Scientist: Which surface of the target does this nanobody cover?

Colleague: A patch of helices and adjoining loops on a bacterial HTH-type FeoC domain-containing transcriptional regulator, with both hydrophobic and acidic side chains. Every structure and binding outcome here is computed, not measured.

Scientist: The target sequence is: MRPARTPLILFELRDFLKGHDTVSLKQICDHFESSEEAMEDMLQIWIRKGHLRALDSNIPCGGCTDKSCSRPKFFRWGK

The starting binder, our initial reference, is: DVQLVESGGGLVQPGGSLRLSCAASESIVKYFSMAWYRQGPGEQRELVAVIRHDGDLDYADSVKGRFTISRDNAKNMVYLLMSNLRPEDTAVYYCNRLKGGPWGQGTQVTVSS

Predicted complex (target, then binder):
């Protein structure tokens, strides 16, 4: 039985993240047309490898800087 | 290591039916929006049917009411049931993630009398 994730998709995710400064989970899921569950699993792989940081929900998103962004998840490639 | 293998194509008369199958090597069908595309002779690949990760369905206007996309998450399979086929449906059919990467070989559907 093979794991649900694939190396090709994981590398596509890396390339997308490297092309952005800071991205939200929603932006990632919209780009890939995937469930949040699948993306969180793959993002955690890059976090465990030390290449991706999960950021505090206080980081402003595009059109919201306040309570409407209070719990969005954000990520940034690199240190 | 993700492979997509399309099958079920063939030669069929107008008005006929076929069911296409798409086997994914891993469990991507459950988590990602999946789609069928087709490419006719001398044409660009076009989107035919979508089954989204949340279950929503969408179809190109040219096939609406005639084609049905479905999936079996346990078997990692996507299907396209094609009914009332027309000569203009002649194409190589491909499946993939909706915003996906590499393409399989496809399966040829030919509608001709």
């Amino acid at each position: 039985m093979r794991p649900a994730r694939t190396p090709l998709i994981l590398f596509e995710l890396r390339d997308f993240l490297k092309g952005h400064d800071t991205v939200s989970l929603k932006q990632i899921c919209d780009h890939f047309e995937s469930s949040e569950e699948a993306m969180e699993d793959m993002l955690q792989i890059w976090i465990r490898k030390g290449h991706l940081r999960a950021l505090d929900s206080n980081i402003p998103c595009g059109g919201c800087t306040d309570k409407s962004c209070s719990r969005p998840k954000f990520f940034r490639w690199g240190k | 290591d993700v492979q997509l293998v399309e099958s079920g194509g063939g030669l069929v008369q107008p008005g006929g039916s076929l069911r296409l199958s798409c086997a994914a090597s891993e469990s991507i069908v459950k988590y990602f929006s999946m789609a069928w595309y087709r490419q006719g002779p001398g044409e660009q690949r076009e989107l035919v049917a979508v089954i989204r990760h949340d279950g929503d369905l969408d179809y190109a206007d040219s096939v609406k009411g005639r084609f049905t996309i479905s999936r079996d998450n346990a078997k990692n399979m996507v299907y396209l049931l094609m009914s009332n086929l027309r000569p203009e449906d002649t194409a190589v059919y491909y499946c993939n993630r909706l915003k996906g990467g590499p393409w399989g070989q496809g399966t040829q559907v030919t509608v001709s009398s």

Numbering is sequential along each chain, with no antibody scheme. Is Y31F, in the binder's CDR1, predicted to damage binding?

Colleague: It isn't; predicted binding is stable. Both rings rest against target A38, and the backbone hydrogen bond to target S35 persists, so the hydroxyl seems dispensable. The reference stands.

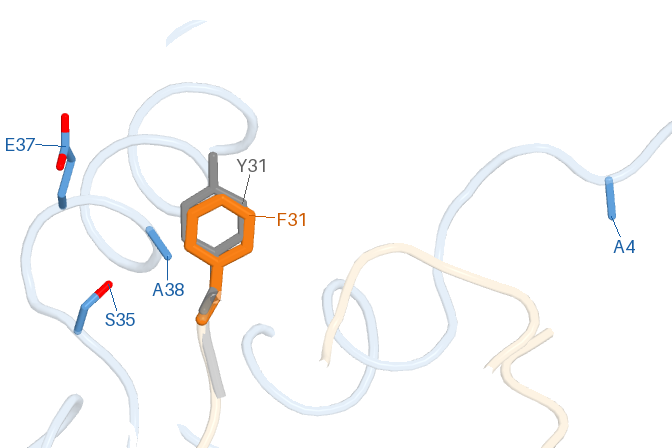
Y31F near target S35 and A38, with the old side chain gray, the new one orange and target residues blue. Throughout, dashed lines are the polar contacts of just the one model drawn; the text follows the consensus of the predictions, so the two can differ.

Scientist: A mutant with Y31A, S33K in CDR1 and K99Y in CDR3 binds about like the reference. True or false?

Colleague: False; it is predicted to bind far worse, with no reliable pose. In the reference, binder S33 hydrogen-bonds to both the backbone and side chain of target E33, while K99 bonds to target D30's backbone. Lysine may crowd the serine's spot, but any of the swaps could be responsible.

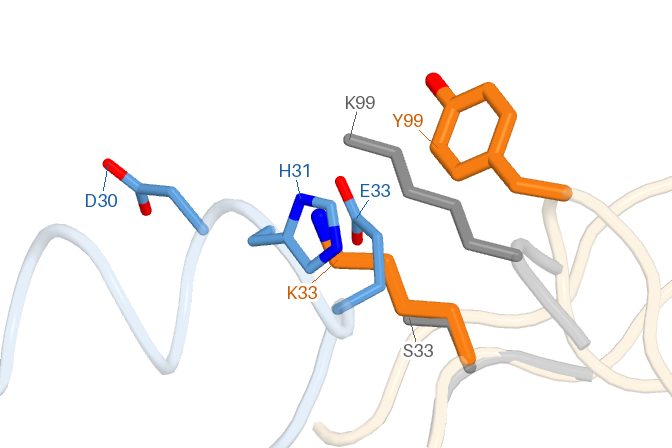
K99Y and S33K overlaid on the reference pose, near target D30, H31 and E33.

Scientist: Do Y31I, F32D in CDR1 and R52K in CDR2 reduce affinity?

Colleague: Yes, predicted affinity drops sharply, and the binder cannot be placed confidently. Binder F32 normally nestles against target I9, S34 and M39. Putting a charge in that largely hydrophobic spot is plausibly costly, though the other swaps may contribute.

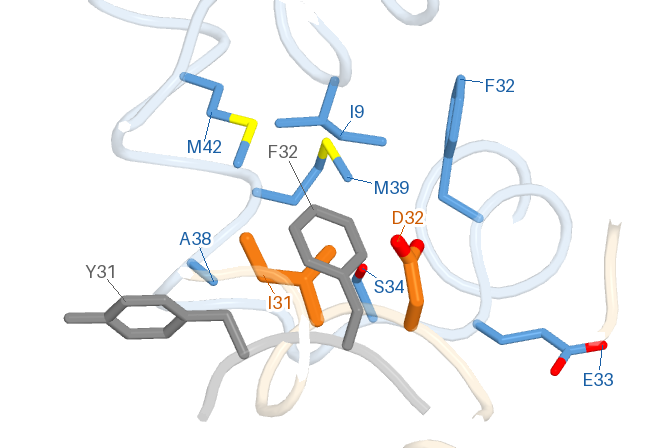
F32D and Y31I near target I9, A38 and M39.

Scientist: How do Y31H, S33T and, in CDR3, L98I change affinity?

Colleague: They are predicted to leave it unchanged. Histidine adds a hydrogen bond to target S35 and contact with E37, without net gain. Threonine retains a hydroxyl and serine's bonds to target E33, and isoleucine leans on that glutamate as leucine does.

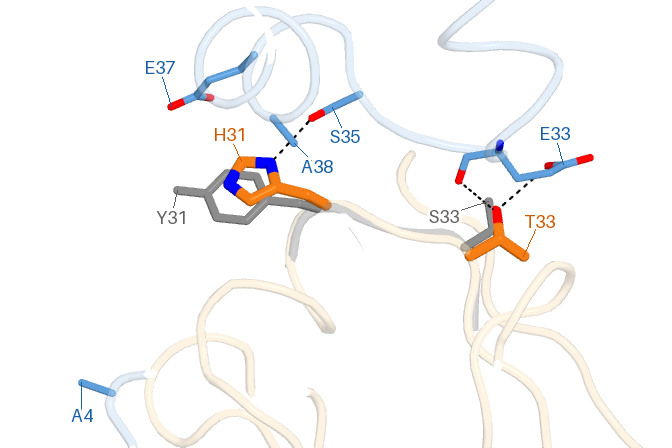
Y31H and S33T near target E33, S35 and E37.

Scientist: Does a mutant with I28D in CDR1, H53Y in CDR2 and K99R bind more tightly?

Colleague: No, just as tightly in the model. Binder I28 only grazes target I9, so aspartate forfeits little. Tyrosine trades histidine's hydrogen bond to target S34 for contact with S35. Arginine gives up the bond to target D30 and lies along target H31, F32 and E33.

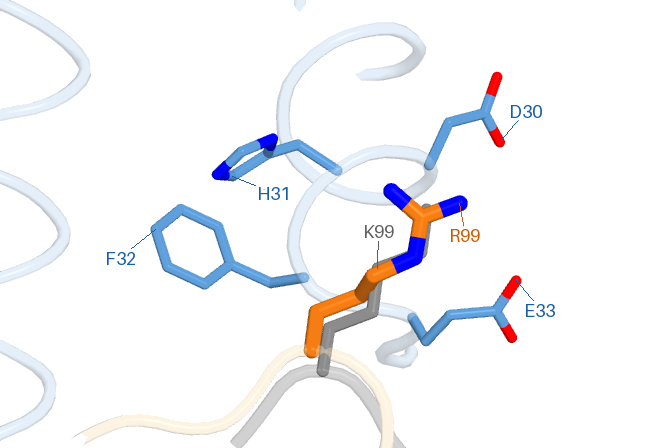
K99R near target D30, H31, F32 and E33.

Scientist: What affinity change is expected from S27R in CDR1, R52K and L98Q?

Colleague: None to speak of is predicted. Neither residue at binder position 27 holds a steady contact. R52's salt bridge to target E33 disappears, both K52 and Q98 merely brush that glutamate, and binder R97 slips off target I9. The salt bridge from 52 therefore looks expendable here.

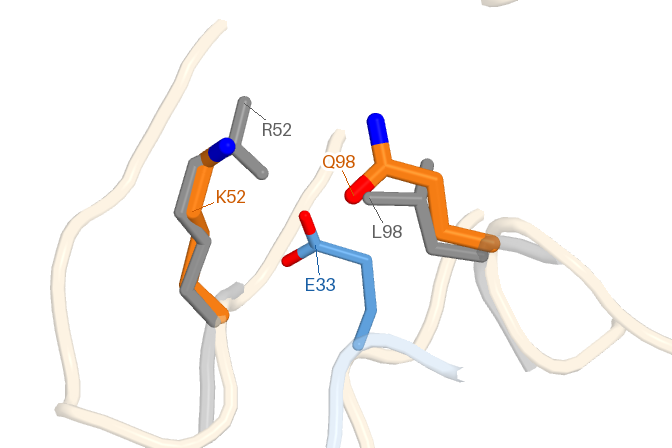
L98Q and R52K beside target E33.

Scientist: Does K99R alone damage binding?

Colleague: It doesn't; modelled binding holds steady. The hydrogen bond moves from target D30's backbone to target H31's, and contact with E33 remains. Either long, positive side chain seems to serve, so we still have the starting reference.

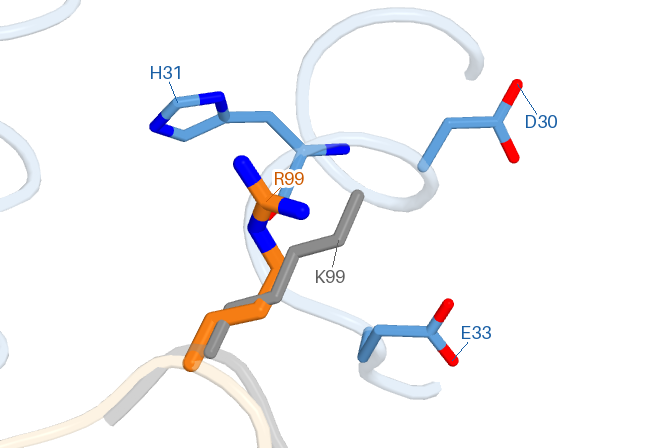
K99R near target D30, H31 and E33.

Scientist: Y31H plus the CDR3 swaps R97Y and G101L binds about like the reference. True or false?

Colleague: False; predicted binding is far worse, with no dependable pose. Y31H is tolerated in an earlier mutant, so suspicion falls on CDR3. Tyrosine cannot reproduce R97's salt bridge to target E12, and leucine adds bulk where glycine skims that same residue.

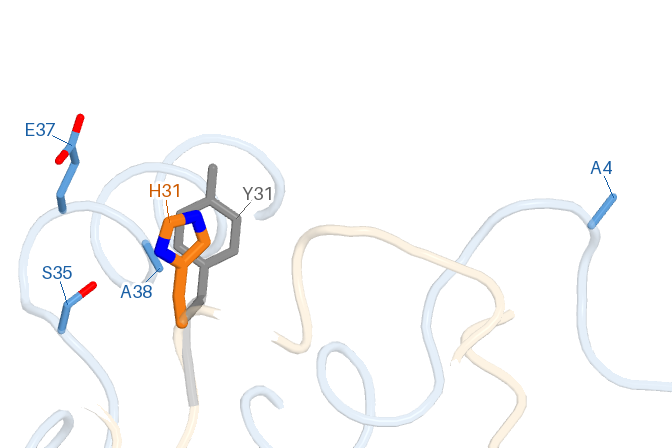
Y31H near target S35, E37 and A38.

Scientist: Does F32L alone reduce affinity?

Colleague: Yes, computed affinity falls steeply, and no convincing pose emerges. Leucine is hydrophobic too, so that property is apparently insufficient. The site around target I9, S34 and M39 seems to need the size or flat shape of an aromatic ring.

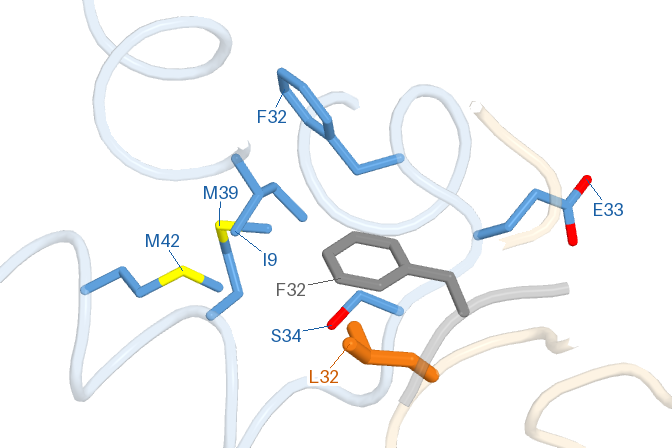
F32L near target I9, S34 and M39.

Scientist: How does H53F change affinity?

Colleague: It is predicted to raise it, and this mutant becomes the reference. Phenylalanine loses the hydrogen bond to target S34 but covers E33, S34 and S35, while binder Y31 switches its backbone bond from S35 to S34. A nonpolar ring may suit this stretch; tyrosine covers the same residues without gain, albeit alongside other swaps.

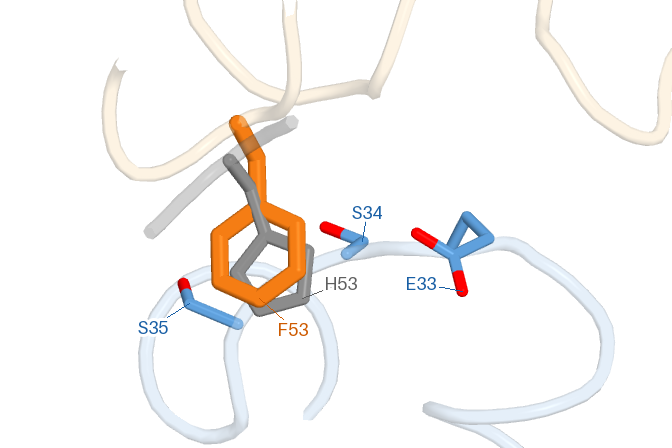
H53F beside target E33, S34 and S35.

Scientist: Do E26Y in CDR1, F32V and R52Y make it bind more tightly?

Colleague: No, far less tightly by prediction, with no trustworthy placement. In the reference, binder E26 hydrogen-bonds to the backbone of target L8 and I9, R52 pairs with E33, and binder F32 also reaches target F32 and M42. Since leucine is poor at 32, the smaller valine is a likely culprit, though it isn't tested alone.

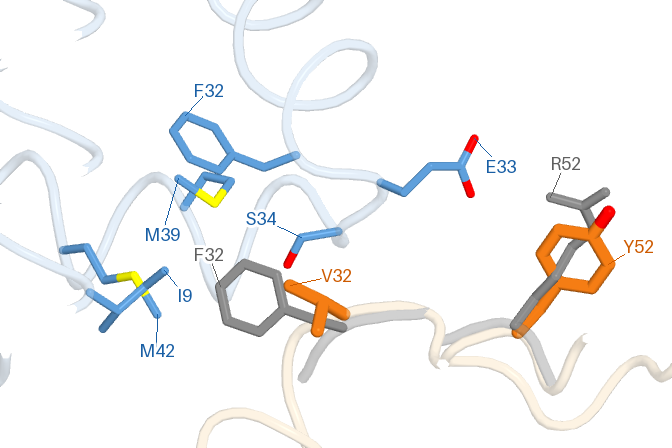
F32V and R52Y overlaid on the reference pose, near target I9, E33 and M39.

Scientist: What is the expected affinity change for R52G, R97K and L98M?

Colleague: A large predicted decrease, with the pose left uncertain. Glycine removes the salt bridge to target E33, methionine replaces the leucine against it, and lysine may not reach target E12 as arginine does. Both mutants altering R97 fare badly, but neither isolates it.

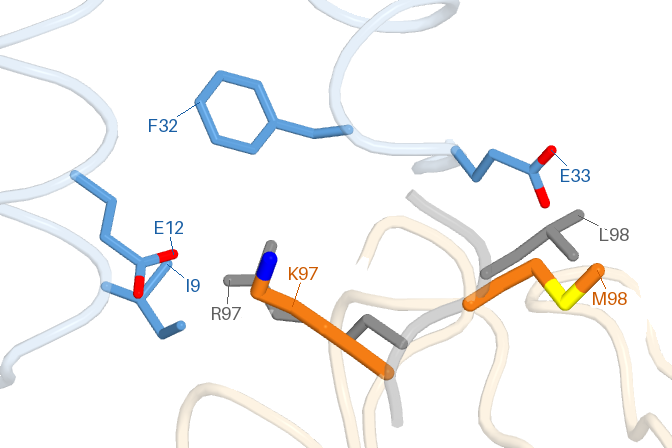
R97K and L98M near target I9, E12 and E33.

Scientist: Do Y31F, F32Y and L98Y together damage binding?

Colleague: They don't; predicted binding improves, giving a new reference. The pose shifts, and binder F31 now meets target M1, R2 and P3 as well as A38, restoring the backbone bond to S35. Binder S27 and V2 also engage this N-terminal tail. Y32 keeps a ring against target I9 and M39, and Y98 lies against E33. No single swap can take the credit.

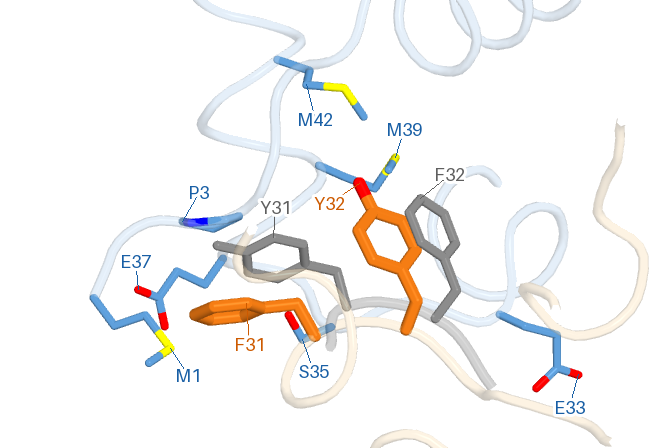
F32Y and Y31F near target M1, P3, S35 and M39.

Scientist: The CDR2 mutant D58N and the reference bind about equally. True or false?

Colleague: False; the mutant is predicted to bind better and takes over as the reference. Neither residue touches the target steadily, so contacts don't explain it. Removing a negative charge might help against an acidic patch, but that is conjecture.

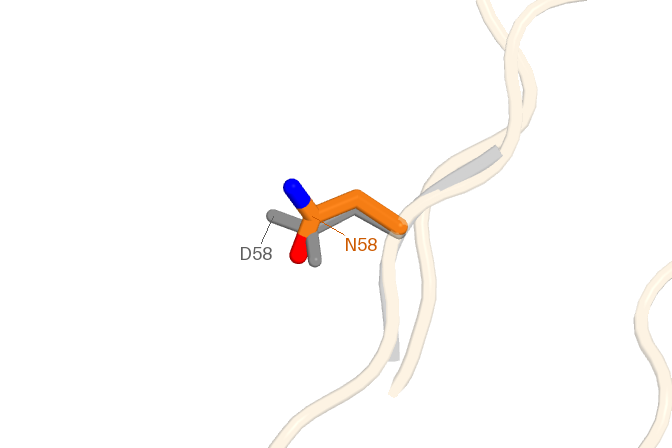
D58N, with no target residue close enough to be drawn.

Scientist: Do I28V, F31N and Y98K reduce affinity?

Colleague: Yes, modelled affinity decreases greatly. Lysine gains a salt bridge to target E33 and asparagine a hydrogen bond to S35, but position 31 lets go of target M1, R2 and P3. Valine loses isoleucine's faint contacts, and binder V2, E26 and S27 also lose packing on the tail. New polar bonds apparently cannot replace that coverage.

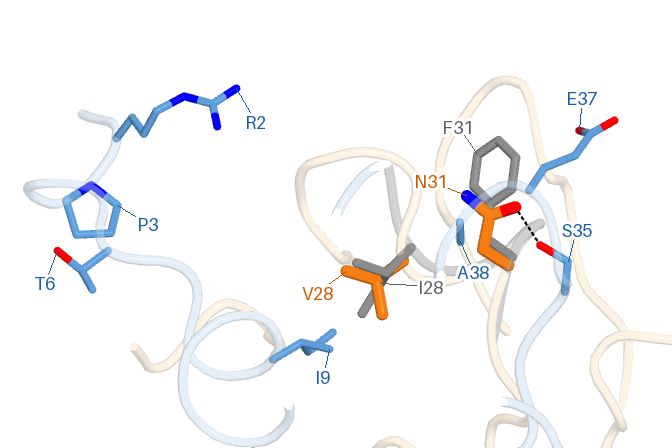
F31N and I28V near target R2, P3, T6 and S35.

Scientist: How does the reversal F53H change affinity?

Colleague: It is predicted to lower it, so phenylalanine stays. Histidine covers the same residues and recovers its hydrogen bond to target S34, while binder D1 loses target P7 and K30 loses M1. Phenylalanine wins in both backgrounds, suggesting that nonpolar packing matters more here than that bond.

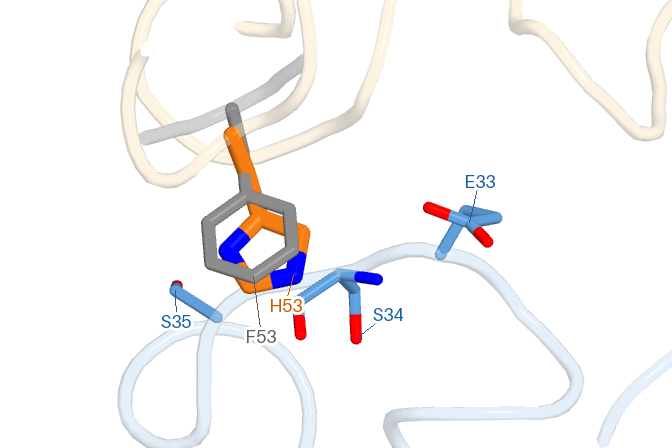
F53H beside target E33, S34 and S35.

Scientist: Does a mutant with Y32R, Y98S and, in CDR3, P102E bind more tightly?

Colleague: No, predicted binding is much weaker, and no pose is credible. Charges replace the ring against target I9 and M39 and the proline against L8, while serine strips the ring from beside E33. Each could plausibly hurt.

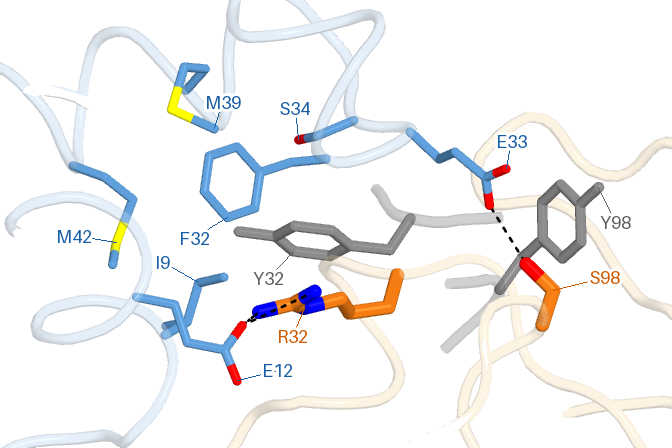
Y32R and Y98S near target I9, E33 and M39.

Scientist: What affinity change is expected from Y98L alone?

Colleague: A large decrease is predicted. Leucine still touches target E33, but binder D1 loses target P7 and L8, and S27 loses its hydrogen bond to R2's backbone. Leucine is adequate in the earlier pose, so tyrosine may be bracing the shifted one.

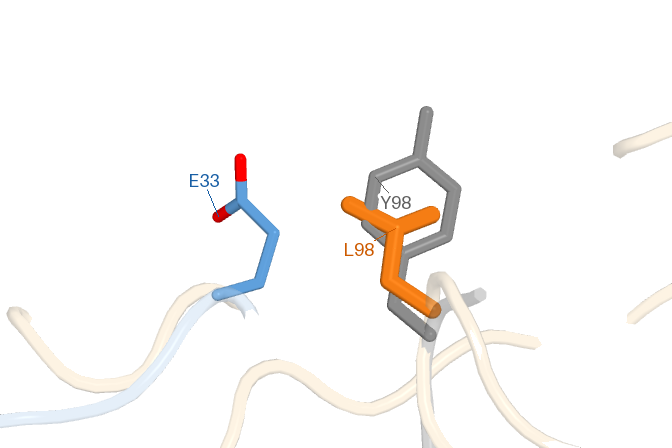
Y98L beside target E33.

Scientist: Which design is best overall?

Colleague: The one carrying Y31F, F32Y, H53F, D58N and L98Y, predicted to bind far better than the start, with a confident interface: DVQLVESGGGLVQPGGSLRLSCAASESIVKFYSMAWYRQGPGEQRELVAVIRFDGDLNYADSVKGRFTISRDNAKNMVYLLMSNLRPEDTAVYYCNRYKGGPWGQGTQVTVSS

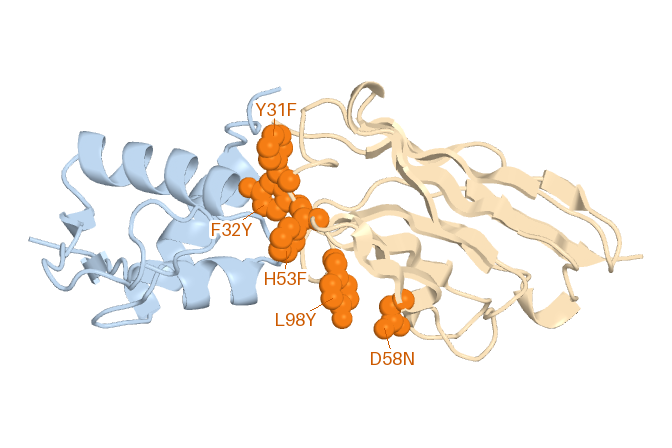
The final complex, with the target pale blue, the binder pale orange and side chains that differ from the start as orange spheres.

Scientist: So what does this target want from a binder?

Colleague: The predictions favor aromatic rings at several binder positions: phenylalanine or tyrosine at 32 against target I9 and M39, phenylalanine at 53 over E33 to S35, and, in the final pose, phenylalanine at 31 against the tail and tyrosine at 98 beside E33. They favor asparagine over aspartate at 58, and support keeping a small hydroxyl side chain at 33 for target E33 and, more tentatively, arginine at 97 for E12. Avoid smaller or charged residues at 32, and avoid trading rings for extra hydrogen bonds or salt bridges.